Mutating a nanobody against a Caudoviricetes coil containing protein

The target is a coil containing protein from unclassified Caudoviricetes, possibly just one domain of it: MEDLDYVIMYIEQKLGTGAVMEMMDYIEDKKAEEIVMSKHYVVKDLTFSIVDNENLYYKSWDERYEVGNIEGMELTEHKGQAFKFPCHCDAHKFIEQNGLRGHCFVEEM

The starting binder is a nanobody, numbered sequentially along its chain: QVQLQESGGGLVAAGGSLRLSCAASGNIFNIVLMGWYRQAPGKERELVASISRSGTAIYADSVKGRFTISRDNAKNTVYLAMASLKPEDTAVYYCAAYTAERYSDYAPNNEPHGYWGQGTQVTVSS

Backbone model:
């Protein structure tokens, strides 16, 4: 932040306060985008996890199967390998579109 | 704690039908999912069918069109209607239930808990 302060002072001195305010708005917008992009959601399975007594997460869809056929749903016990949804709404839509409501749940990473 | 009691298993000829029942008792208010799983000798336990509290059902491919899962929430009982039975359906059938303190579309506050019944043998003769 000290380095940013010197940059802000230089820009204000050369280009005026309006340029600084515009730059700061842009930076705040980019930081908000990065925060949104860094938050991920995973889909946690209950139906198959009971067999292994382990947490299972949606990883990928086997392309040999139609969407909605649970045989196509590949699962992983490693949350870090799970498919990452950028928002809760996308994860929930995936669950609904595949007929998995009540069988899978959205979990924040 | 949840207790699960299966019934309705037995011996049946190929092409025949059976109906399994699973009654849940104990701390049943938080049951969010119930299902049937089976284990044949020398094989791992596998999903047959499961049904959510709202009535959404999913099936293993091997039983689609032949088996129907249903749930009576008032009785906390799940049923598996099995038709067109094949020798390959021979297994011990287990009822399972998951509980969670919340059953919204979000993750539960506490980790869900899974419970199993004792199993009921289904034998399909050729």
């Amino acid at each position: 932040m000290e380095d940013l302060d010197y940059v802000i002072m230089y820009i204000e001195q050369k280009l005026g306060t309006g340029a600084v305010m515009e730059m700061m708005d842009y930076i705040e917008d980019k930081k908000a985008e990065e925060i949104v992009m860094s938050k991920h959601y995973v889909v946690k399975d209950l139906t198959f996890s009971i067999v292994d007594n382990e947490n299972l997460y949606y990883k990928s869809w086997d392309e040999r199967y139609e969407v909605g056929n649970i045989e196509g749903m590949e699962l992983t016990e490693h949350k870090g390998q799970a498919f990452k949804f950028p928002c809760h709404c996308d994860a929930h839509k995936f669950i609904e579109q595949n007929g998995l409501r009540g069988h899978c749940f959205v979990e924040e990473m | 704690q949840v207790q699960l009691q299966e019934s309705g298993g037995g011996l049946v000829a190929a092409g025949g039908s059976l109906r399994l029942s699973c009654a849940a008792s104990g701390n049943i208010f938080n049951i969010v999912l119930m299902g049937w799983y089976r284990q044949a000798p020398g094989k791992e336990r596998e999903l047959v069918a499961s049904i959510s509290r709202s009535g959404t059902a999913i099936y293993a491919d091997s039983v689609k069109g032949r088996f129907t899962i249903s749930r009576d929430n008032a009785k906390n009982t799940v049923y598996l209607a099995m038709a067109s039975l094949k020798p390959e359906d021979t297994a011990v059938y287990y009822c399972a239930a998951y509980t969670a303190e919340r059953y919204s579309d979000y993750a539960p506050n506490n980790e869900p808990h899974g419970y199993w019944g004792q199993g009921t043998q289904v034998t399909v003769s050729s």

All structures and binding changes here come from computer predictions, not laboratory measurements.

Problem: The binder's S52, in CDR2, rests against target G102. Is S52R worth making?

Solution: Probably not; binding is predicted to fall sharply. The model cannot place this design on the target with confidence. Serine fits close to the target's glycine, and a long, charged arginine probably lacks room there. The starting design remains the current lead.

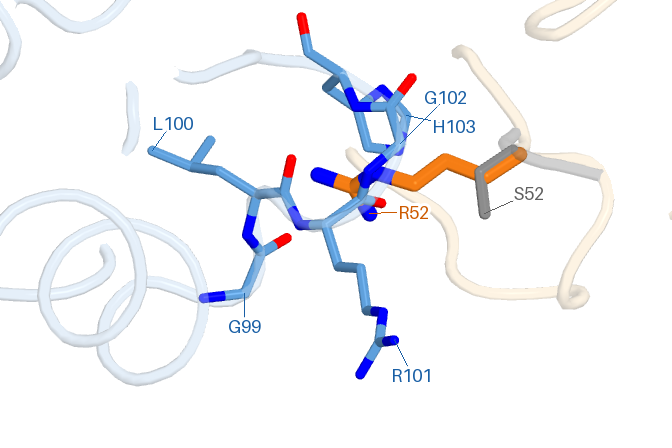
S52R overlaid on the earlier pose near target R101, G102 and H103; in the close-ups, old side chains are gray, new ones orange and target residues blue. Only one of the repeated predictions is pictured each time, with dashes for its possible hydrogen bonds; the description keeps to bonds found in a majority of the models.

Problem: In CDR3, binder Y98 lies against target L46 and I50 and hydrogen-bonds to S49. Binder D105 touches and hydrogen-bonds to target H92, sits near the like-charged E96, and pairs backbones with V106. How would a design with Y98R/D105P compare?

Solution: Its predicted affinity is far lower, and no reliable complex emerges. Arginine would bring charge to a greasy patch, while proline lacks the backbone NH that pairing may need. Either could be responsible, and neither is kept.

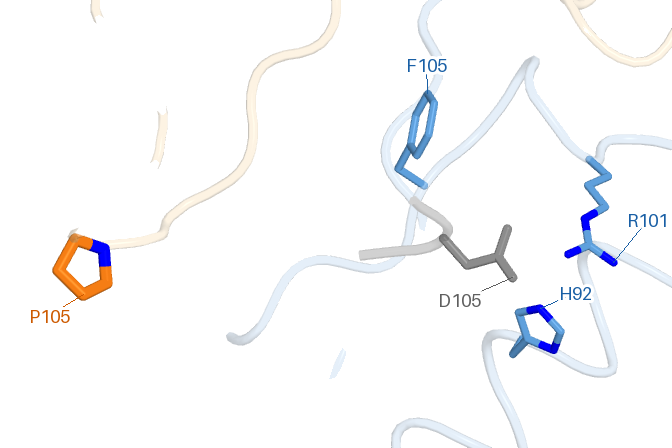
D105P overlaid on the earlier pose near target H92, R101 and F105.

Problem: Binder S52 touches target G102, and Y115 in CDR3 only grazes target I50. True or false: S52K/Y115M weakens binding.

Solution: True, the predicted loss is large, and the binding mode is uncertain. Lysine, like arginine before it, suggests that a long cation suits position 52 poorly, although Y115M may contribute. The current lead stands.

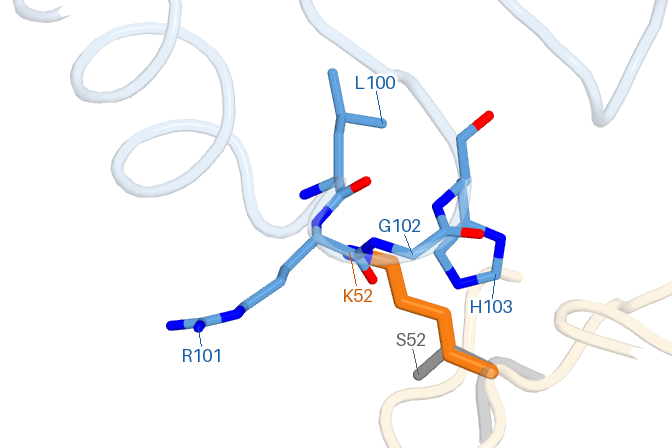
S52K overlaid on the earlier pose near target R101, G102 and H103.

Problem: Binder A96, at the base of CDR3, brushes target I50. Would A96H pay off?

Solution: Probably not; much weaker binding is expected, with no dependable pose. A bulky, polar ring likely cannot fit where a methyl group sits beside the target's isoleucine. Alanine stays.

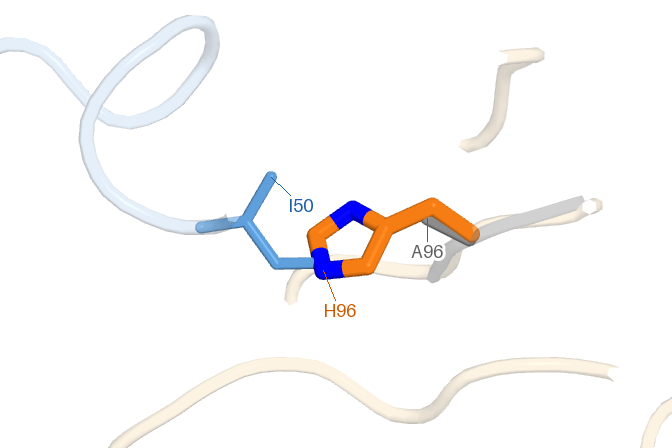
A96H overlaid on the earlier pose beside target I50.

Problem: Binder I58, in CDR2, nestles against target T47, I70 and H103. Binder A107, in CDR3, pairs backbones with target V106 and touches E107. What happens to affinity with I58N/A107N?

Solution: It is predicted to drop far below the current lead's, and the model finds no convincing arrangement. Asparagine may forfeit the isoleucine's hydrophobic packing or disturb the pairing with the target's strand. The two effects cannot be separated, and both mutations are dropped.

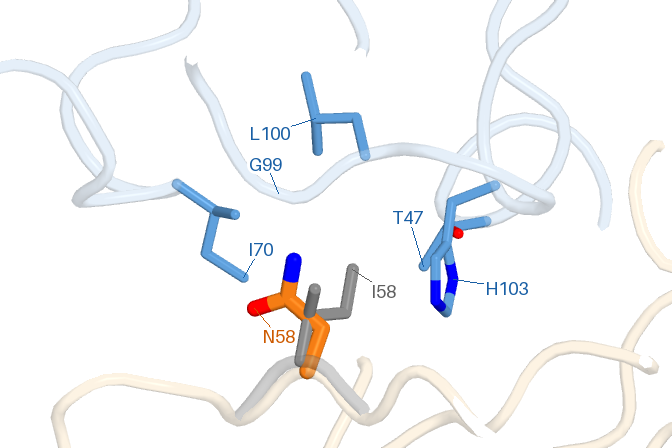
I58N overlaid on the earlier pose near target T47, I70 and H103.

Problem: Binder L33, in CDR1, leans on target L46 and H103, while A57 in CDR2 just reaches target H103. True or false: L33D/A57S makes a weaker binder.

Solution: True, far weaker by prediction, with no trustworthy placement. Burying aspartate's charge against the target's leucine is the likelier cause, though A57S is not tested alone. The current lead is unchanged.

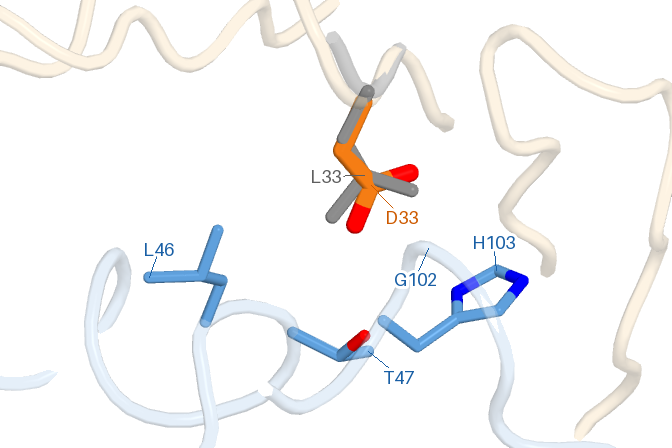
L33D overlaid on the earlier pose near target L46, T47 and H103.

Problem: Binder T56, in CDR2, hydrogen-bonds through its backbone to target H103. Binder H113, in CDR3, has no steady contact with the target. Is T56N/H113R worthwhile?

Solution: Probably, yes. A gain in binding is predicted, and this design becomes the current lead. N56 keeps the bond to target H103 and adds hydrogen bonds to the backbone of target G99 and R101. Binder R113 makes no lasting contact, and binder D105 stops packing against target H92. An amide is well suited to a loop's exposed backbone, so N56 is the plausible source of the gain, but the pairing leaves that unproven.

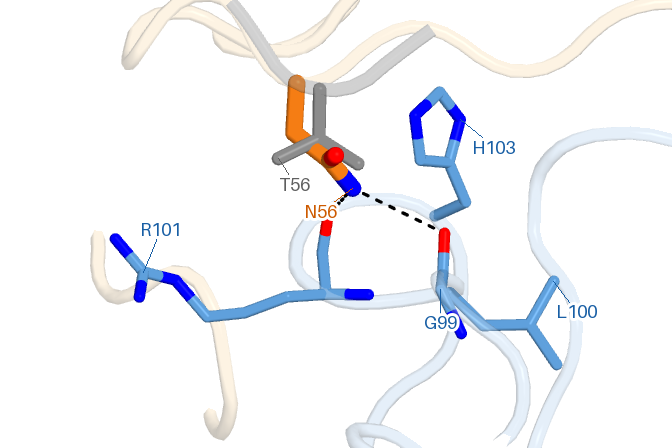
T56N with target G99, L100, R101 and H103.

Problem: In the current lead, binder D105 rests on target R101, and binder A107 lightly touches target F105. Imagine changing only these, with D105P/A107G. How does affinity compare?

Solution: It is predicted to be much lower, and the complex becomes uncertain. Proline removes a negative charge near the target's arginine and restricts the backbone, while glycine loosens it. Either might reshape CDR3, so both are left behind.

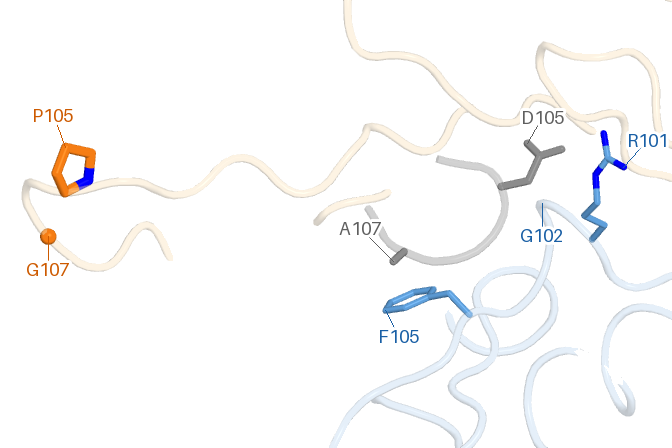
D105P/A107G overlaid on the earlier pose near target R101, G102 and F105.

Problem: Binder N56 hydrogen-bonds with target G99, R101 and H103, and binder Y115 skims target I50. True or false: N56V/Y115K weakens binding.

Solution: True, a steep fall is predicted, without a credible pose. Valine's side chain cannot hydrogen-bond to the target loop, which fits the idea that the amide matters. However, both designs that replace Y115 fare badly, so that loss may count too. The current lead holds.

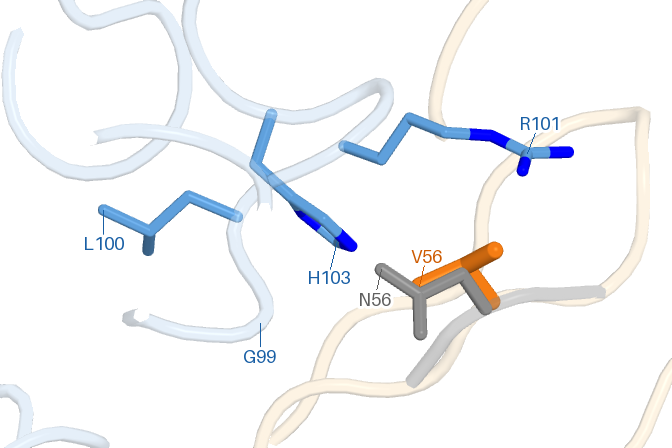
N56V overlaid on the earlier pose near target G99, R101 and H103.

Problem: Binder D105 sits against target R101. Is D105M, by itself, worth making?

Solution: Probably not; binding is predicted to fall a long way, and the model settles on no pose. This design shows that losing the aspartate can be costly even without introducing proline. Its charge may complement the target's arginine or help shape CDR3. D105 is retained.

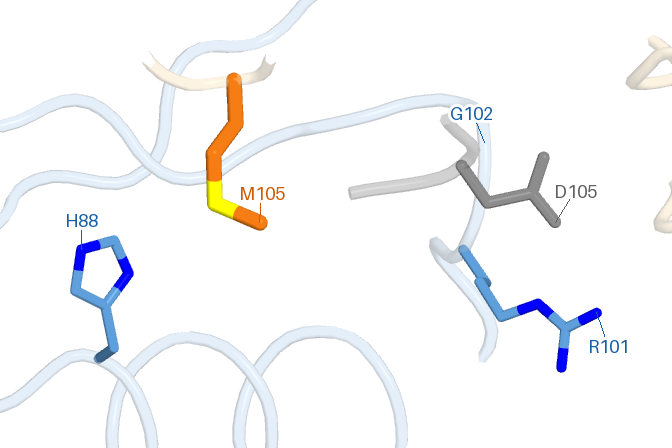
D105M overlaid on the earlier pose near target H88, R101 and G102.

Problem: In CDR2, binder S50 hydrogen-bonds to target H103, and binder Y59 makes glancing contact with target I70. How would S50Q/Y59R compare with the current lead?

Solution: Far lower affinity is expected, with no clear docking position. Glutamine can hydrogen-bond but may be too long for the gap that serine fills. Y59R could also do harm, and neither is adopted.

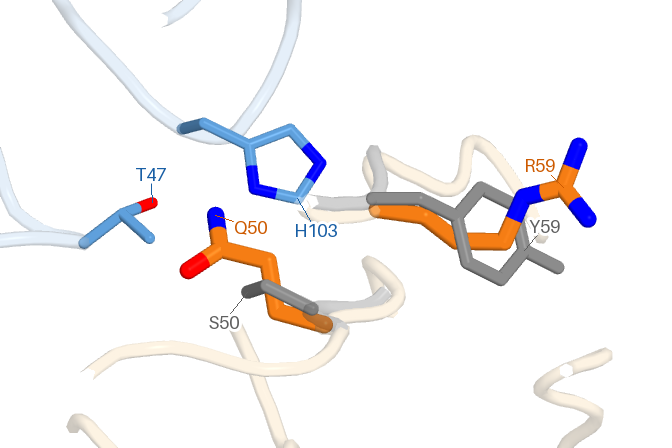
S50Q/Y59R overlaid on the earlier pose near target T47 and H103.

Problem: Binder P112, in CDR3, lies against target L46. True or false: P112R makes a weaker binder.

Solution: True, the modelled binding is much weaker and the pose unresolved. Proline offers a compact nonpolar surface and stiffens the loop, and a flexible, charged arginine probably does neither job. Proline stays.

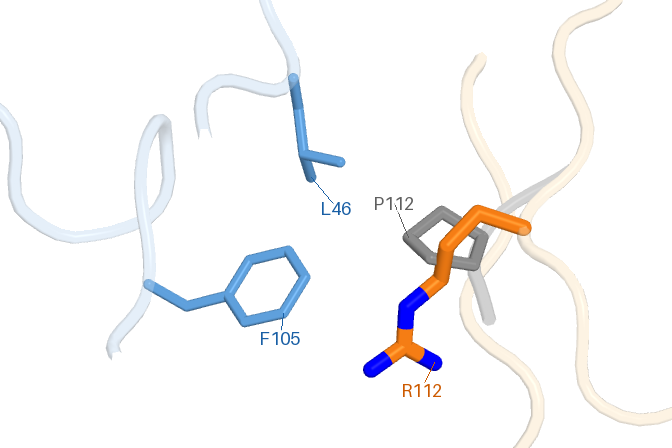
P112R overlaid on the earlier pose near target L46 and F105.

Problem: Binder L33 contacts target L46 and H103. Is L33I worth making?

Solution: Probably, yes. Stronger binding is predicted, and this becomes the current lead. I33 keeps both contacts and also reaches target T47 and I50. Binder V32 now meets target L46 and F105, and binder S52 meets target H103, while binder Y37 and D61 lose their packing against target I50 and E71, respectively. Isoleucine stays hydrophobic but branches closer to the backbone, a shape that apparently fits this helix better.

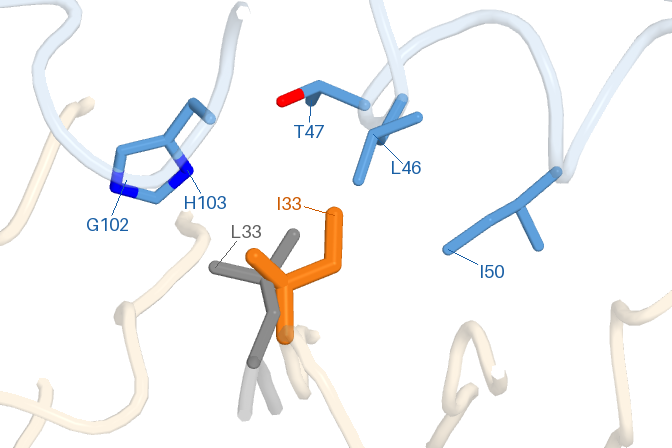
L33I with target L46, T47, I50 and H103.

Problem: Neither binder F29, in CDR1, nor binder R102, in CDR3, touches the target consistently. How would affinity change with F29S/R102E?

Solution: Higher affinity is predicted, making this design the current lead. Neither new residue forms a steady contact, although binder D61 regains its packing against target E71. The contacts do not really explain the gain. Loop shape or overall charge might, and neither mutation can claim the credit alone.

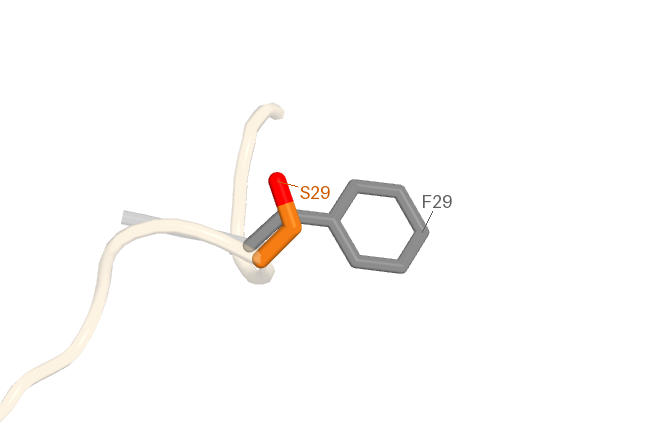
F29S, with no target residue close enough to be drawn.

Problem: In CDR3, binder Y98 rests on target L46 and I50, and binder P108 on target F105. True or false: Y98I/P108T weakens binding.

Solution: False; predicted binding barely shifts. I98 and T108 keep the same partners. Binder I33 trades target T47 for G102, binder P112 gains target K44 and L46, and binder V32 loses target L46 and F105. Nonpolar packing at 98 therefore seems possible without an aromatic ring, at least in this combination. The current lead is kept.

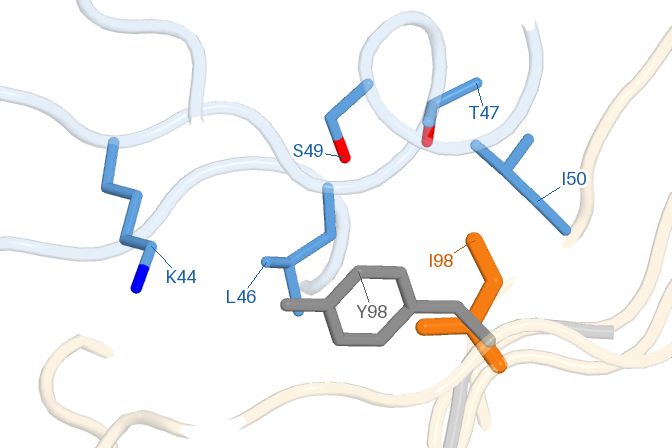
Y98I with target L46, S49 and I50.

Problem: Binder N30, in CDR1, has no persistent target contact. Is N30G worthwhile?

Solution: Not for binding; essentially no change is expected. G30 also stays clear of the target, so this side chain appears to contribute little. The mutation is not carried forward.

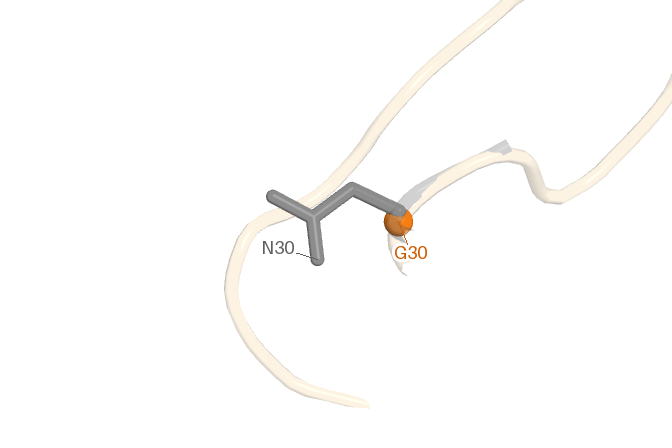
N30G, with no target residue near enough to be drawn.

Problem: Binder Y106, in CDR3, presses against target H88. How would a design differing only by Y106N compare?

Solution: Its predicted affinity is comparable. N106 hydrogen-bonds to target H88, and this presumably offsets the lost packing, since histidine can partner either a ring or a polar group. The current lead keeps its tyrosine.

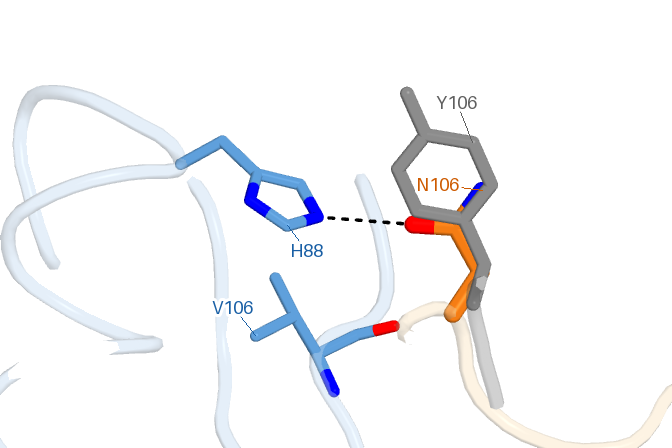
Y106N with target H88 and V106.

Problem: Binder P108 lies against target F105. True or false: P108T alone makes a weaker binder.

Solution: True, binding is predicted to weaken. T108 has no steady target contact. Binder V32 loses target L46, and binder I33 loses target T47 and I50 while gaining G102; binder Y98 picks up target S49. Proline probably helps hold the loop against the phenylalanine. Threonine keeps that contact when paired with Y98I, which suggests that Y98I compensates and that the cost depends on context. P108T is not kept.

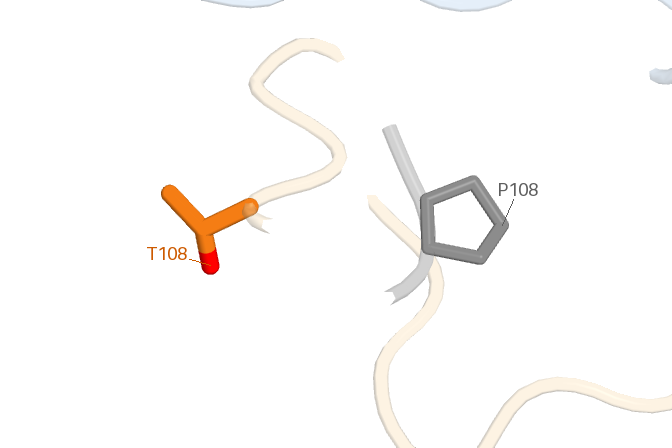
P108T, with the old binder overlaid on the new pose and no target residue close enough to be drawn.

The best design overall carries F29S/L33I/T56N/R102E/H113R. It is predicted to bind far better than the starting nanobody, and its modelled interface is moderately confident.

Its sequence is: QVQLQESGGGLVAAGGSLRLSCAASGNISNIVIMGWYRQAPGKERELVASISRSGNAIYADSVKGRFTISRDNAKNTVYLAMASLKPEDTAVYYCAAYTAEEYSDYAPNNEPRGYWGQGTQVTVSS

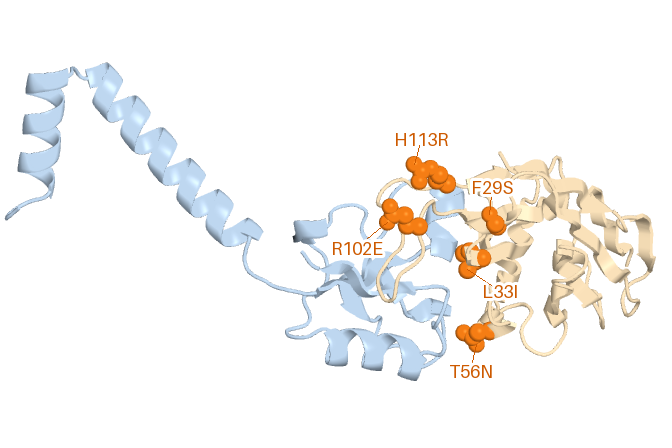
The whole final complex, with the target pale blue, the binder pale orange and side chains that differ from the start as orange spheres.

The predictions favor a nonpolar surface against the target's helical L46, T47, F48, I50 and V51. The binder supplies it through V32, I33, A96 and Y98, along with framework Y37, L47 and W116, though V32 and those framework residues are never varied. Isoleucine is preferred to leucine at 33, and 96 seems to need a small side chain.

Against the target loop from G99 to H103, the predictions favor short polar residues at binder 50, 52 and 56, with asparagine bonding to the target's backbone and a hydrophobic I58 alongside. In CDR3, they favor keeping D105, both P108 and P112, and the backbone pairing of binder A107 with target V106. Binder 106 accepts either tyrosine or asparagine against target H88.

The changes to avoid, by these predictions, are long cations at binder 52, extra bulk at 50 or 96, and charge facing target L46 and I50. Several of those warnings rest on paired mutations, so they are less certain than the ones drawn from single changes.